# Design review: a nanobody against a Rhodococcus metal-binding protein

## The starting design

The target is a TIGR03086 family metal-binding protein from an unclassified Rhodococcus, possibly just one domain of it.

Target sequence: MTAPEQIDPRPIYRGATDWVTTLLRAVREDQHTLSTPCDEFDVLELSSHLVGTGGRIIAIAELGSPDSVSPISPDHDADTYARLADRAQQAWADDALLDKSIAGPWGESTGRFALWAYTNEALVHGWDLAVAIGQP

Starting nanobody: EVQLVESGGGLVQAGGSLRLSCVASGIGFNMPRLAWYRQPPGNERDWVATIEGWRTFYADSVKGRFTVSRDNAKNTLYLQMNSLEPEDTATYYCWDMAFEIWGQGTLVTVSS

This is the structural model for those sequences.
Amino acid sequence: MTAPEQIDPRPIYRGATDWVTTLLRAVREDQHTLSTPCDEFDVLELSSHLVGTGGRIIAIAELGSPDSVSPISPDHDADTYARLADRAQQAWADDALLDKSIAGPWGESTGRFALWAYTNEALVHGWDLAVAIGQP
Amino acid sequence: EVQLVESGGGLVQAGGSLRLSCVASGIGFNMPRLAWYRQPPGNERDWVATIEGWRTFYADSVKGRFTVSRDNAKNTLYLQMNSLEPEDTATYYCWDMAFEIWGQGTLVTVSS
């Protein structure tokens, strides 16, 4: 990497996942079938996807690949998501992981790139969820 | 009504193979995201495999031995299980994300 000034994504990921946790806690069961701005997902499906991606970022840190973690989860509640977010902070605590080369289906990238991609995932789908359930 | 029905379970000796089926029924059912789970006796339900569109995902404990696939014309999800071990003994369930429904399960017993 020739640009060592790249911003550390870990505090931003923490903030994004704290926000998504708040949103998931606000989801009511009667809202599960509401449409979201994302054509692929209603509220329930989006919640399931968010929990899945929360687990996959941990697998990247610990195993070098997300492939052993399902992209969807029947356990899609806020407490599950919050526990995964806390584990992700612990799993990514080693600064060296940010510059470590990761091989995946998208090709070779860095841990920094992966964590930014998952941060963007949390923010974009957090917005989709917030709109669908009427939260700020 | 959308329903998931698993079949193909049974008693098999270690090293053997089984193929499980999960048939979905209901008007307009489309299965973009489906998974297999298993519940060993006296234990919690564990994830086995997921199919999402054309992509497949496997738990480490079954990778290389199990293959998930589907036949969209028949609304059927399959789990091919090879090199079975006694630790694979469980009730196997299919799950659909979109409808958040589970099948009734099919028992697989692997004897030594």
């Amino acid at each position: 990497m020739t640009a060592p000034e790249q911003i550390d994504p870990r505090p931003i990921y923490r903030g994004a996942t704290d926000w998504v946790t708040t949103l998931l806690r606000a989801v009511r069961e009667d809202q599960h079938t509401l449409s979201t701005p994302c054509d692929e997902f209603d509220v329930l499906e989006l919640s399931s996807h968010l929990v899945g991606t929360g687990g996959r970022i941990i697998a990247i840190a610990e195993l070098g690949s997300p492939d052993s973690v399902s992209p969807i989860s029947p356990d899609h509640d806020a407490d599950t998501y919050a526990r995964l977010a806390d584990r992700a902070q612990q799993a990514w605590a080693d600064d060296a992981l940010l510059d470590k080369s990761i091989a995946g289906p998208w090709g070779e990238s860095t841990g920094r790139f992966a964590l930014w991609a998952y941060t963007n995932e949390a923010l974009v789908h957090g917005w989709d969820l917030a709109v669908a359930i009427g939260q700020p | 009504e959308v329903q998931l029905v698993e079949s193909g379970g049974g008693l098999v000796q270690a090293g053997g193979s089984l193929r499980l089926s999960c048939v979905a029924s209901g008007i307009g059912f489309n299965m973009p995201r489906l998974a297999w789970y298993r519940q060993p006796p006296g234990n919690e339900r564990d994830w086995v495999a997921t199919i999402e569109g054309w992509r497949t995902f496997y738990a480490d404990s079954v990778k290389g031995r199990f293959t998930v696939s589907r036949d969209n014309a028949k609304n059927t999800l399959y789990l091919q299980m090879n090199s079975l071990e006694p630790e694979d003994t469980a009730t196997y369930y299919c799950w659909d994300m979109a409808f958040e429904i589970w099948g009734q399960g099919t028992l697989v017993t692997v004897s030594s």

The starting design is a 112-residue VHH that the model cannot place reliably on the target. All structures and binding effects here are computed, and none is measured. Numbering is sequential along each chain, not by an antibody scheme. Each round mutates the parent, the best binder so far.

## The CDR3 and CDR2 loops

Round 1 makes A98L in CDR3, where the alanine has no known partner. The variant is predicted to associate less readily than the parent. Its placement is still uncertain, so contacts cannot explain the decline.

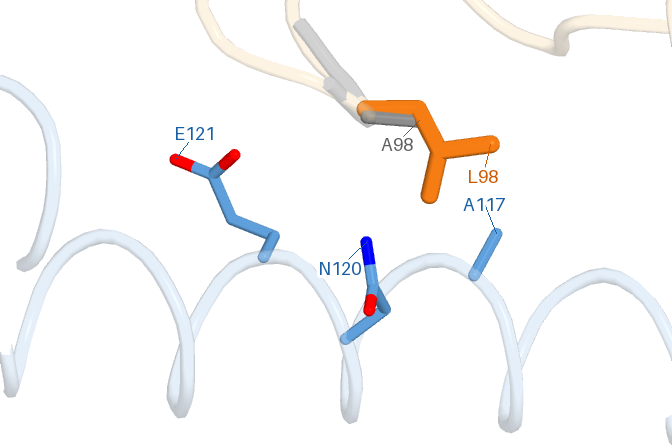
A98L near target A117, N120 and E121, with the old binder laid onto the new pose (old side chain gray, new orange, target residues blue). Each close-up shows one of several predicted models, with close polar atoms joined by dashes; a bond that most other predictions lack is treated as absent in the text.

Round 2 combines E52L in CDR2 with E100L in CDR3, replacing glutamates that have no assignable contacts. The model suggests that the pair makes the binder less potent. No dependable pose emerges, and the two effects cannot be separated.

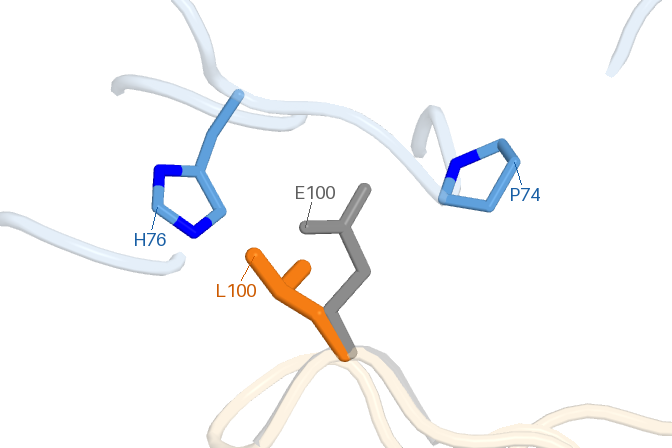
E100L near target P74 and H76, with the old binder laid onto the new pose.

Round 3 makes M97L in CDR3, again with no known partner for the old residue. The predicted benefit to binding is large, and this becomes the parent. The binder now has a defined pose, with L97 against L44, E45 and S48 on a target helix. Branched, less flexible leucine probably fits this surface better than methionine.

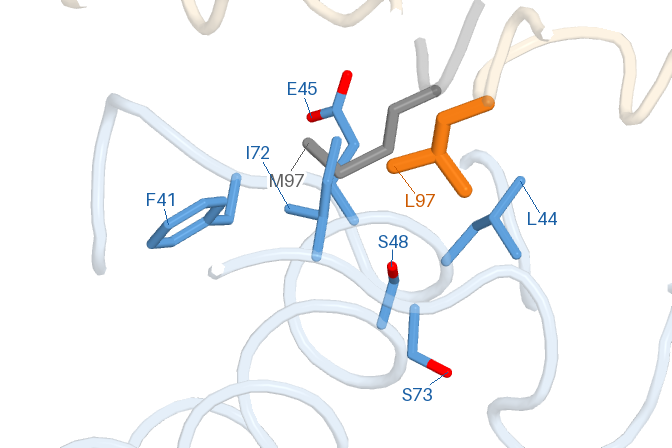
M97L among target F41, L44, E45, S48, I72 and S73.

## CDR1 and CDR2

Round 4 makes R33I in CDR1. The arginine forms a salt bridge with target E45, hydrogen-bonds to the backbone of E40, and rests against F41, E45 and I72. With isoleucine, binding is expected to drop sharply. The pose dissolves, plausibly because a short hydrocarbon supplies neither the reach nor the polar bonds.

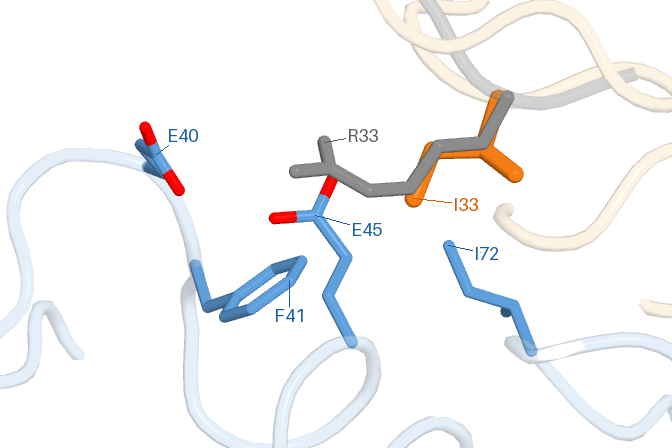
R33I beside target E40, F41, E45 and I72.

Round 5 pairs E52D with L97M. E52 grazes target F41, P71 and I72, while L97 lies on the helix. The variant is predicted to associate far less readily than the parent. It has no settled pose, as with every earlier M97 design, although E52D may contribute too.

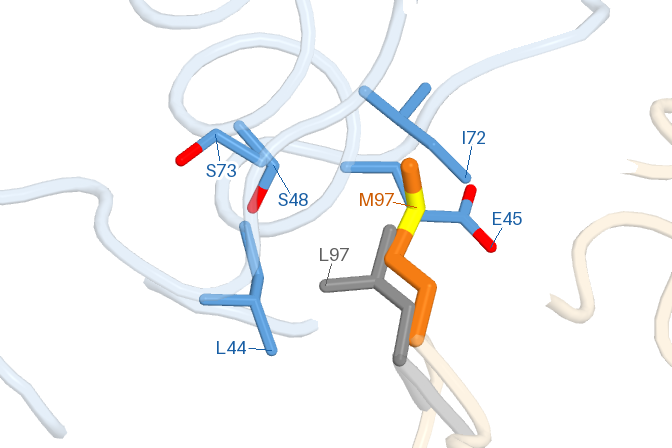
L97M beside target L44, E45, S48, I72 and S73.

Round 6 pairs G53K with R55S, at CDR2 positions that make no consistent contact with the target. The model makes this binder much more potent, and both mutations carry forward. Neither new residue engages the target steadily, so contacts do not explain the gain. A change in loop shape is possible, but neither mutation can be credited alone.

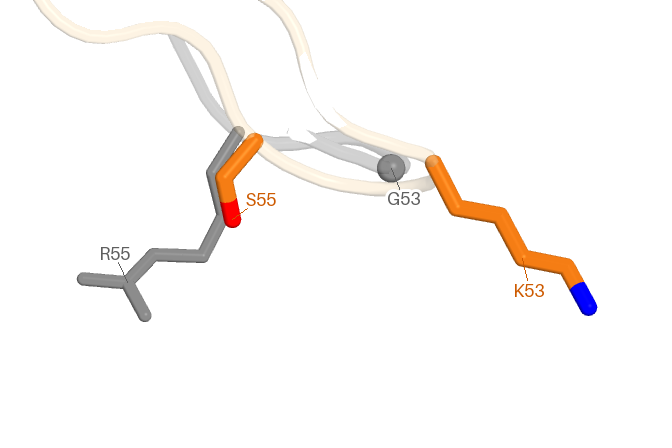
G53K and R55S, with no target residue close enough to draw.

Round 7 makes R33T, replacing the arginine that links target E40 and E45. The computed harm to binding is severe. The binder can no longer be placed reliably, which suggests that a small hydroxyl side chain cannot do arginine's job.

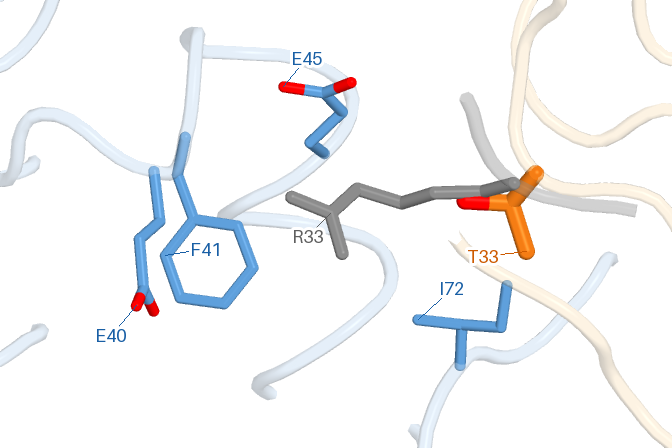
R33T near target E40, F41, E45 and I72, with the variant laid onto the parent's pose.

Round 8 combines P32D and R33I. The proline brushes target E45, the arginine's salt-bridge partner. Binding is expected to fall steeply, and the pose is lost. Aspartate could repel E45, but R33I alone does similar damage in round 4.

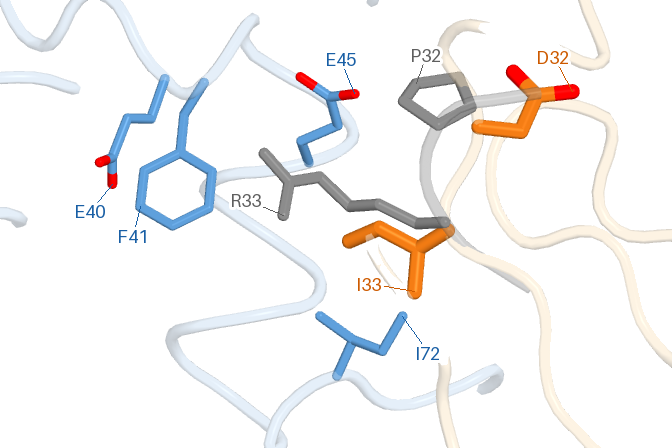
P32D and R33I near target E40, F41, E45 and I72, with the variant laid onto the parent's pose.

Round 9 makes E52T, where the glutamate now just skims target I72. The variant is predicted to associate much less readily than the parent. T52 has no steady partner, and binder W54 gains contact with target E40. Binder R33 picks up a salt bridge to target D42 but loses F41, I72 and the E40 backbone bond. E52 may therefore matter by holding R33 in position.

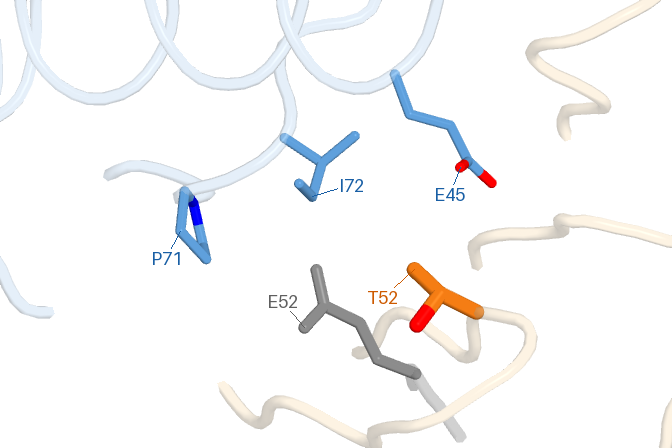
E52T near target E45, P71 and I72.

Round 10 makes F57W in CDR2, whose phenyl ring rests on target P71. The model rates this binder as far less potent. W57 finds no lasting contact, binder W47 leaves target D67, and binder T50 loses I72 and its hydrogen bond to S70. The larger ring seems to unseat its neighbours from this target loop.

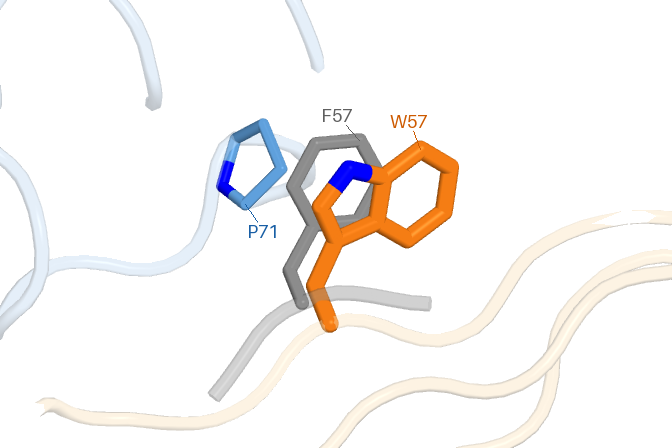
F57W beside target P71.

Round 11 makes R33K, exchanging the arginine at target E40, F41, E45 and I72 for another positive residue. The predicted effect is strongly harmful. Lysine keeps the same contacts, including the salt bridge and backbone bond, so these do not explain the loss. Arginine's flat guanidinium group may simply make them with better geometry.

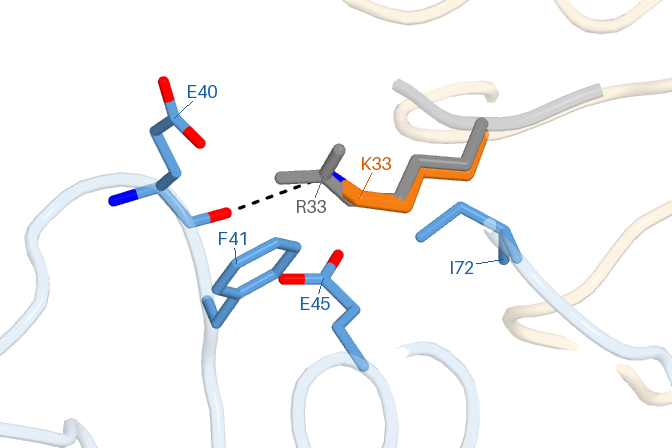
R33K beside target E40, F41, E45 and I72.

Round 12 makes E52L alone, replacing the glutamate at the edge of target I72. Binding is expected to go down substantially. L52 lies against target F41, E45 and I72, while binder W47 gains a hydrogen bond to S70 and binder F57 reaches I72. Yet R33 again trades E40, F41 and I72 for D42. As with threonine, displacing the arginine appears to cost more than the new contacts return.

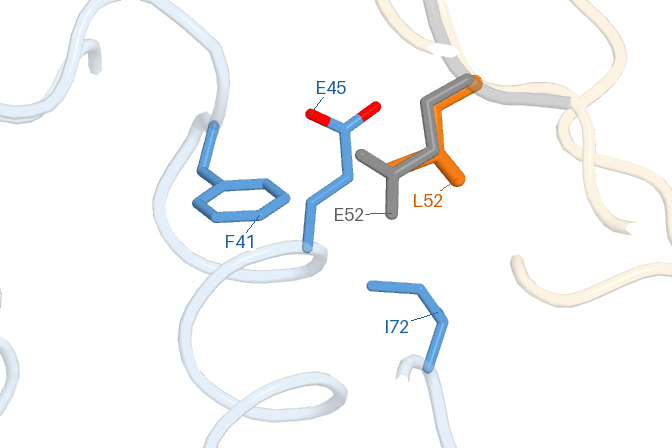
E52L near target F41, E45 and I72, with the old binder laid onto the new pose.

## CDR3 and the surrounding contacts

Round 13 makes A98R, where the alanine lightly touches target L44. The variant is predicted to associate more readily, and it becomes the parent. R98 forms salt bridges with target D42 and E45. A long, positive side chain likely suits this acidic patch, which alanine cannot engage. Leucine offers no such charge in round 1, though that parent also lacks a defined pose.

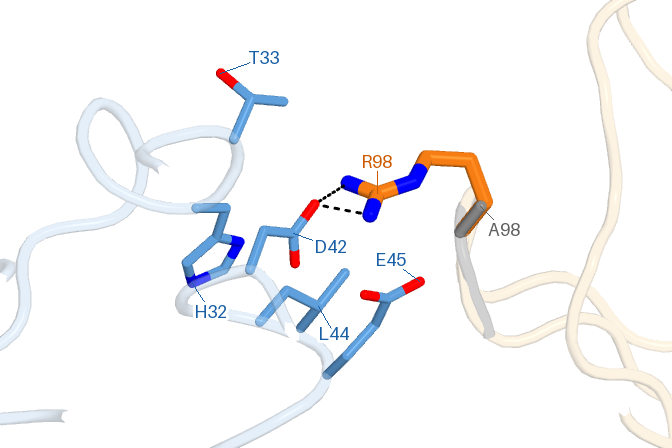
A98R among target H32, T33, D42, L44 and E45.

Round 14 combines R33I and L97W, replacing the arginine bound to target E40 and E45 and the leucine on L44, E45 and S48. The model suggests a far less potent binder, with no reliable placement. Tryptophan may crowd the helix, but R33I could account for the result by itself.

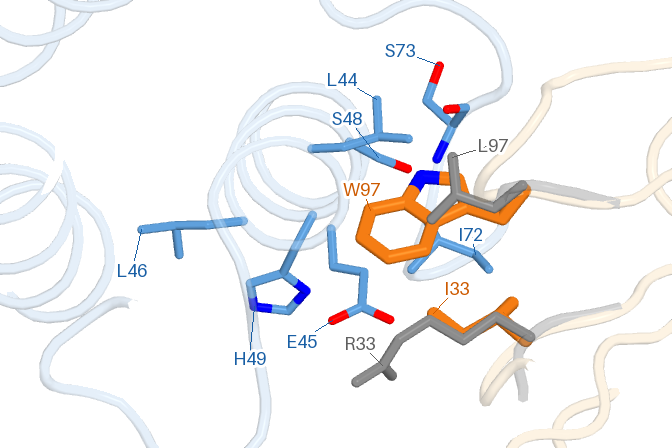
L97W and R33I near target L44, E45, S48 and I72, with the variant laid onto the parent's pose.

Round 15 pairs W95A with R98N in CDR3. The tryptophan covers target I72, S73 and P74, and the arginine pairs with D42 and E45. The computed cost to binding is large, and the pose disappears. Earlier parents hold a pose without R98, which points toward the missing aromatic ring, but neither mutation is tested alone.

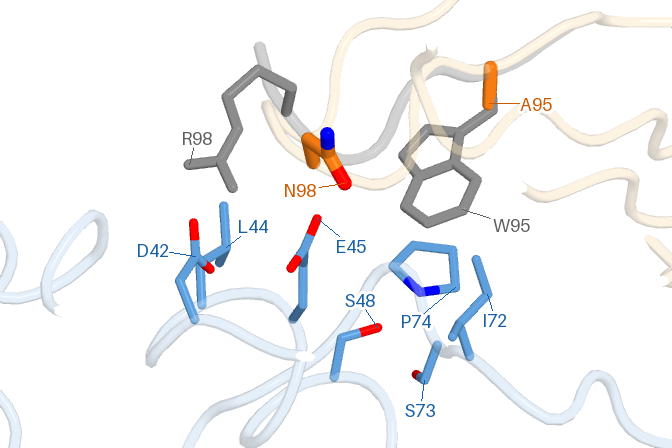
W95A and R98N near target D42, E45, I72, S73 and P74, with the variant laid onto the parent's pose.

Round 16 makes R33M, replacing the arginine's bonds to target E40 and E45 with an uncharged chain. Binding is expected to decline sharply. M33 still lies along F41, E45 and I72 but forms neither polar bond. Binder W54 gains target D39 and E40, while binder D60 loses its hydrogen bond to S65 and binder K63 stops resting on D67. Nonpolar contact alone seems insufficient at position 33.

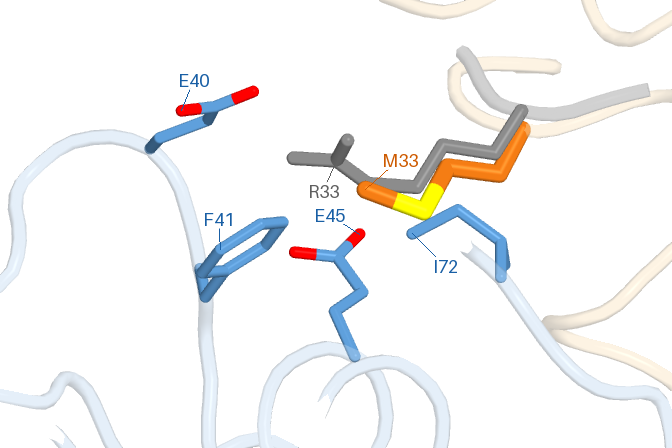
R33M beside target E40, F41, E45 and I72.

Round 17 makes F57G, removing the ring that sits on target P71. The variant is predicted to associate less readily than the parent. Glycine makes no stable contact. Since tryptophan also loses P71, phenylalanine appears well sized for this spot.

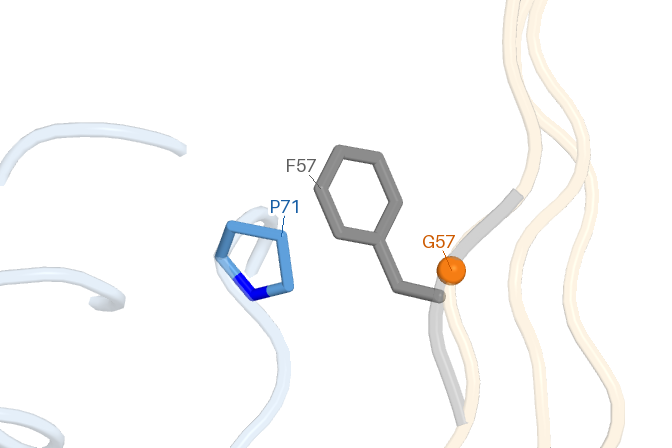
F57G beside target P71.

## The whole interface

The best design comes from round 13 and carries G53K, R55S, M97L and A98R. It has a confidently modelled interface and is predicted to bind far better than the start.

Final nanobody: EVQLVESGGGLVQAGGSLRLSCVASGIGFNMPRLAWYRQPPGNERDWVATIEKWSTFYADSVKGRFTVSRDNAKNTLYLQMNSLEPEDTATYYCWDLRFEIWGQGTLVTVSS

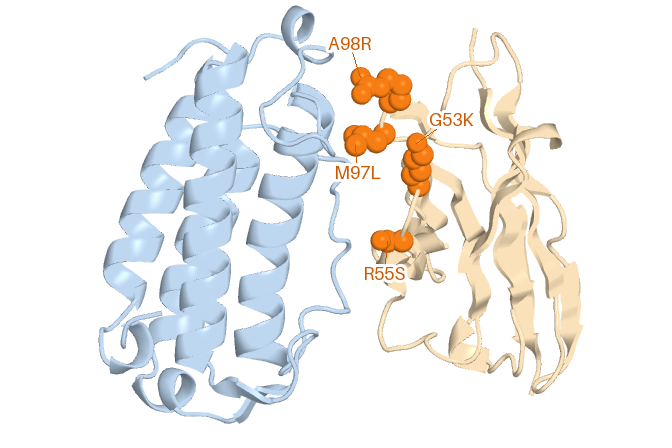
The final complex, with the target pale blue, the binder pale orange and side chains that differ from the start as orange spheres.

The target's loop from S65 to H76 meets much of the binder's framework. Binder W47 lies along target D67 through P71, T50 bonds to S70 and touches I72, and W95 covers I72 through P74. Binder Y37 and W102 also meet P74, and E100 hydrogen-bonds to H76. Binder D60 bonds to target S65 and the D67 backbone despite sitting near D67's like charge, while binder K63 forms a salt bridge with D67. None of these binder positions is mutated alone, so their individual worth is unknown.

The predictions favor binder arginines at 33 and 98 facing the target's acidic E40, D42 and E45 region, leucine at 97 on the L44, E45 and S48 helix face, and phenylalanine at 57 on P71. They also favor keeping binder E52, apparently to position R33, the K53 and S55 pair, and more tentatively W95. They disfavor every tested substitute for R33, even lysine, along with methionine at 97, tryptophan or glycine at 57, and added contacts at 52 that come at the expense of R33.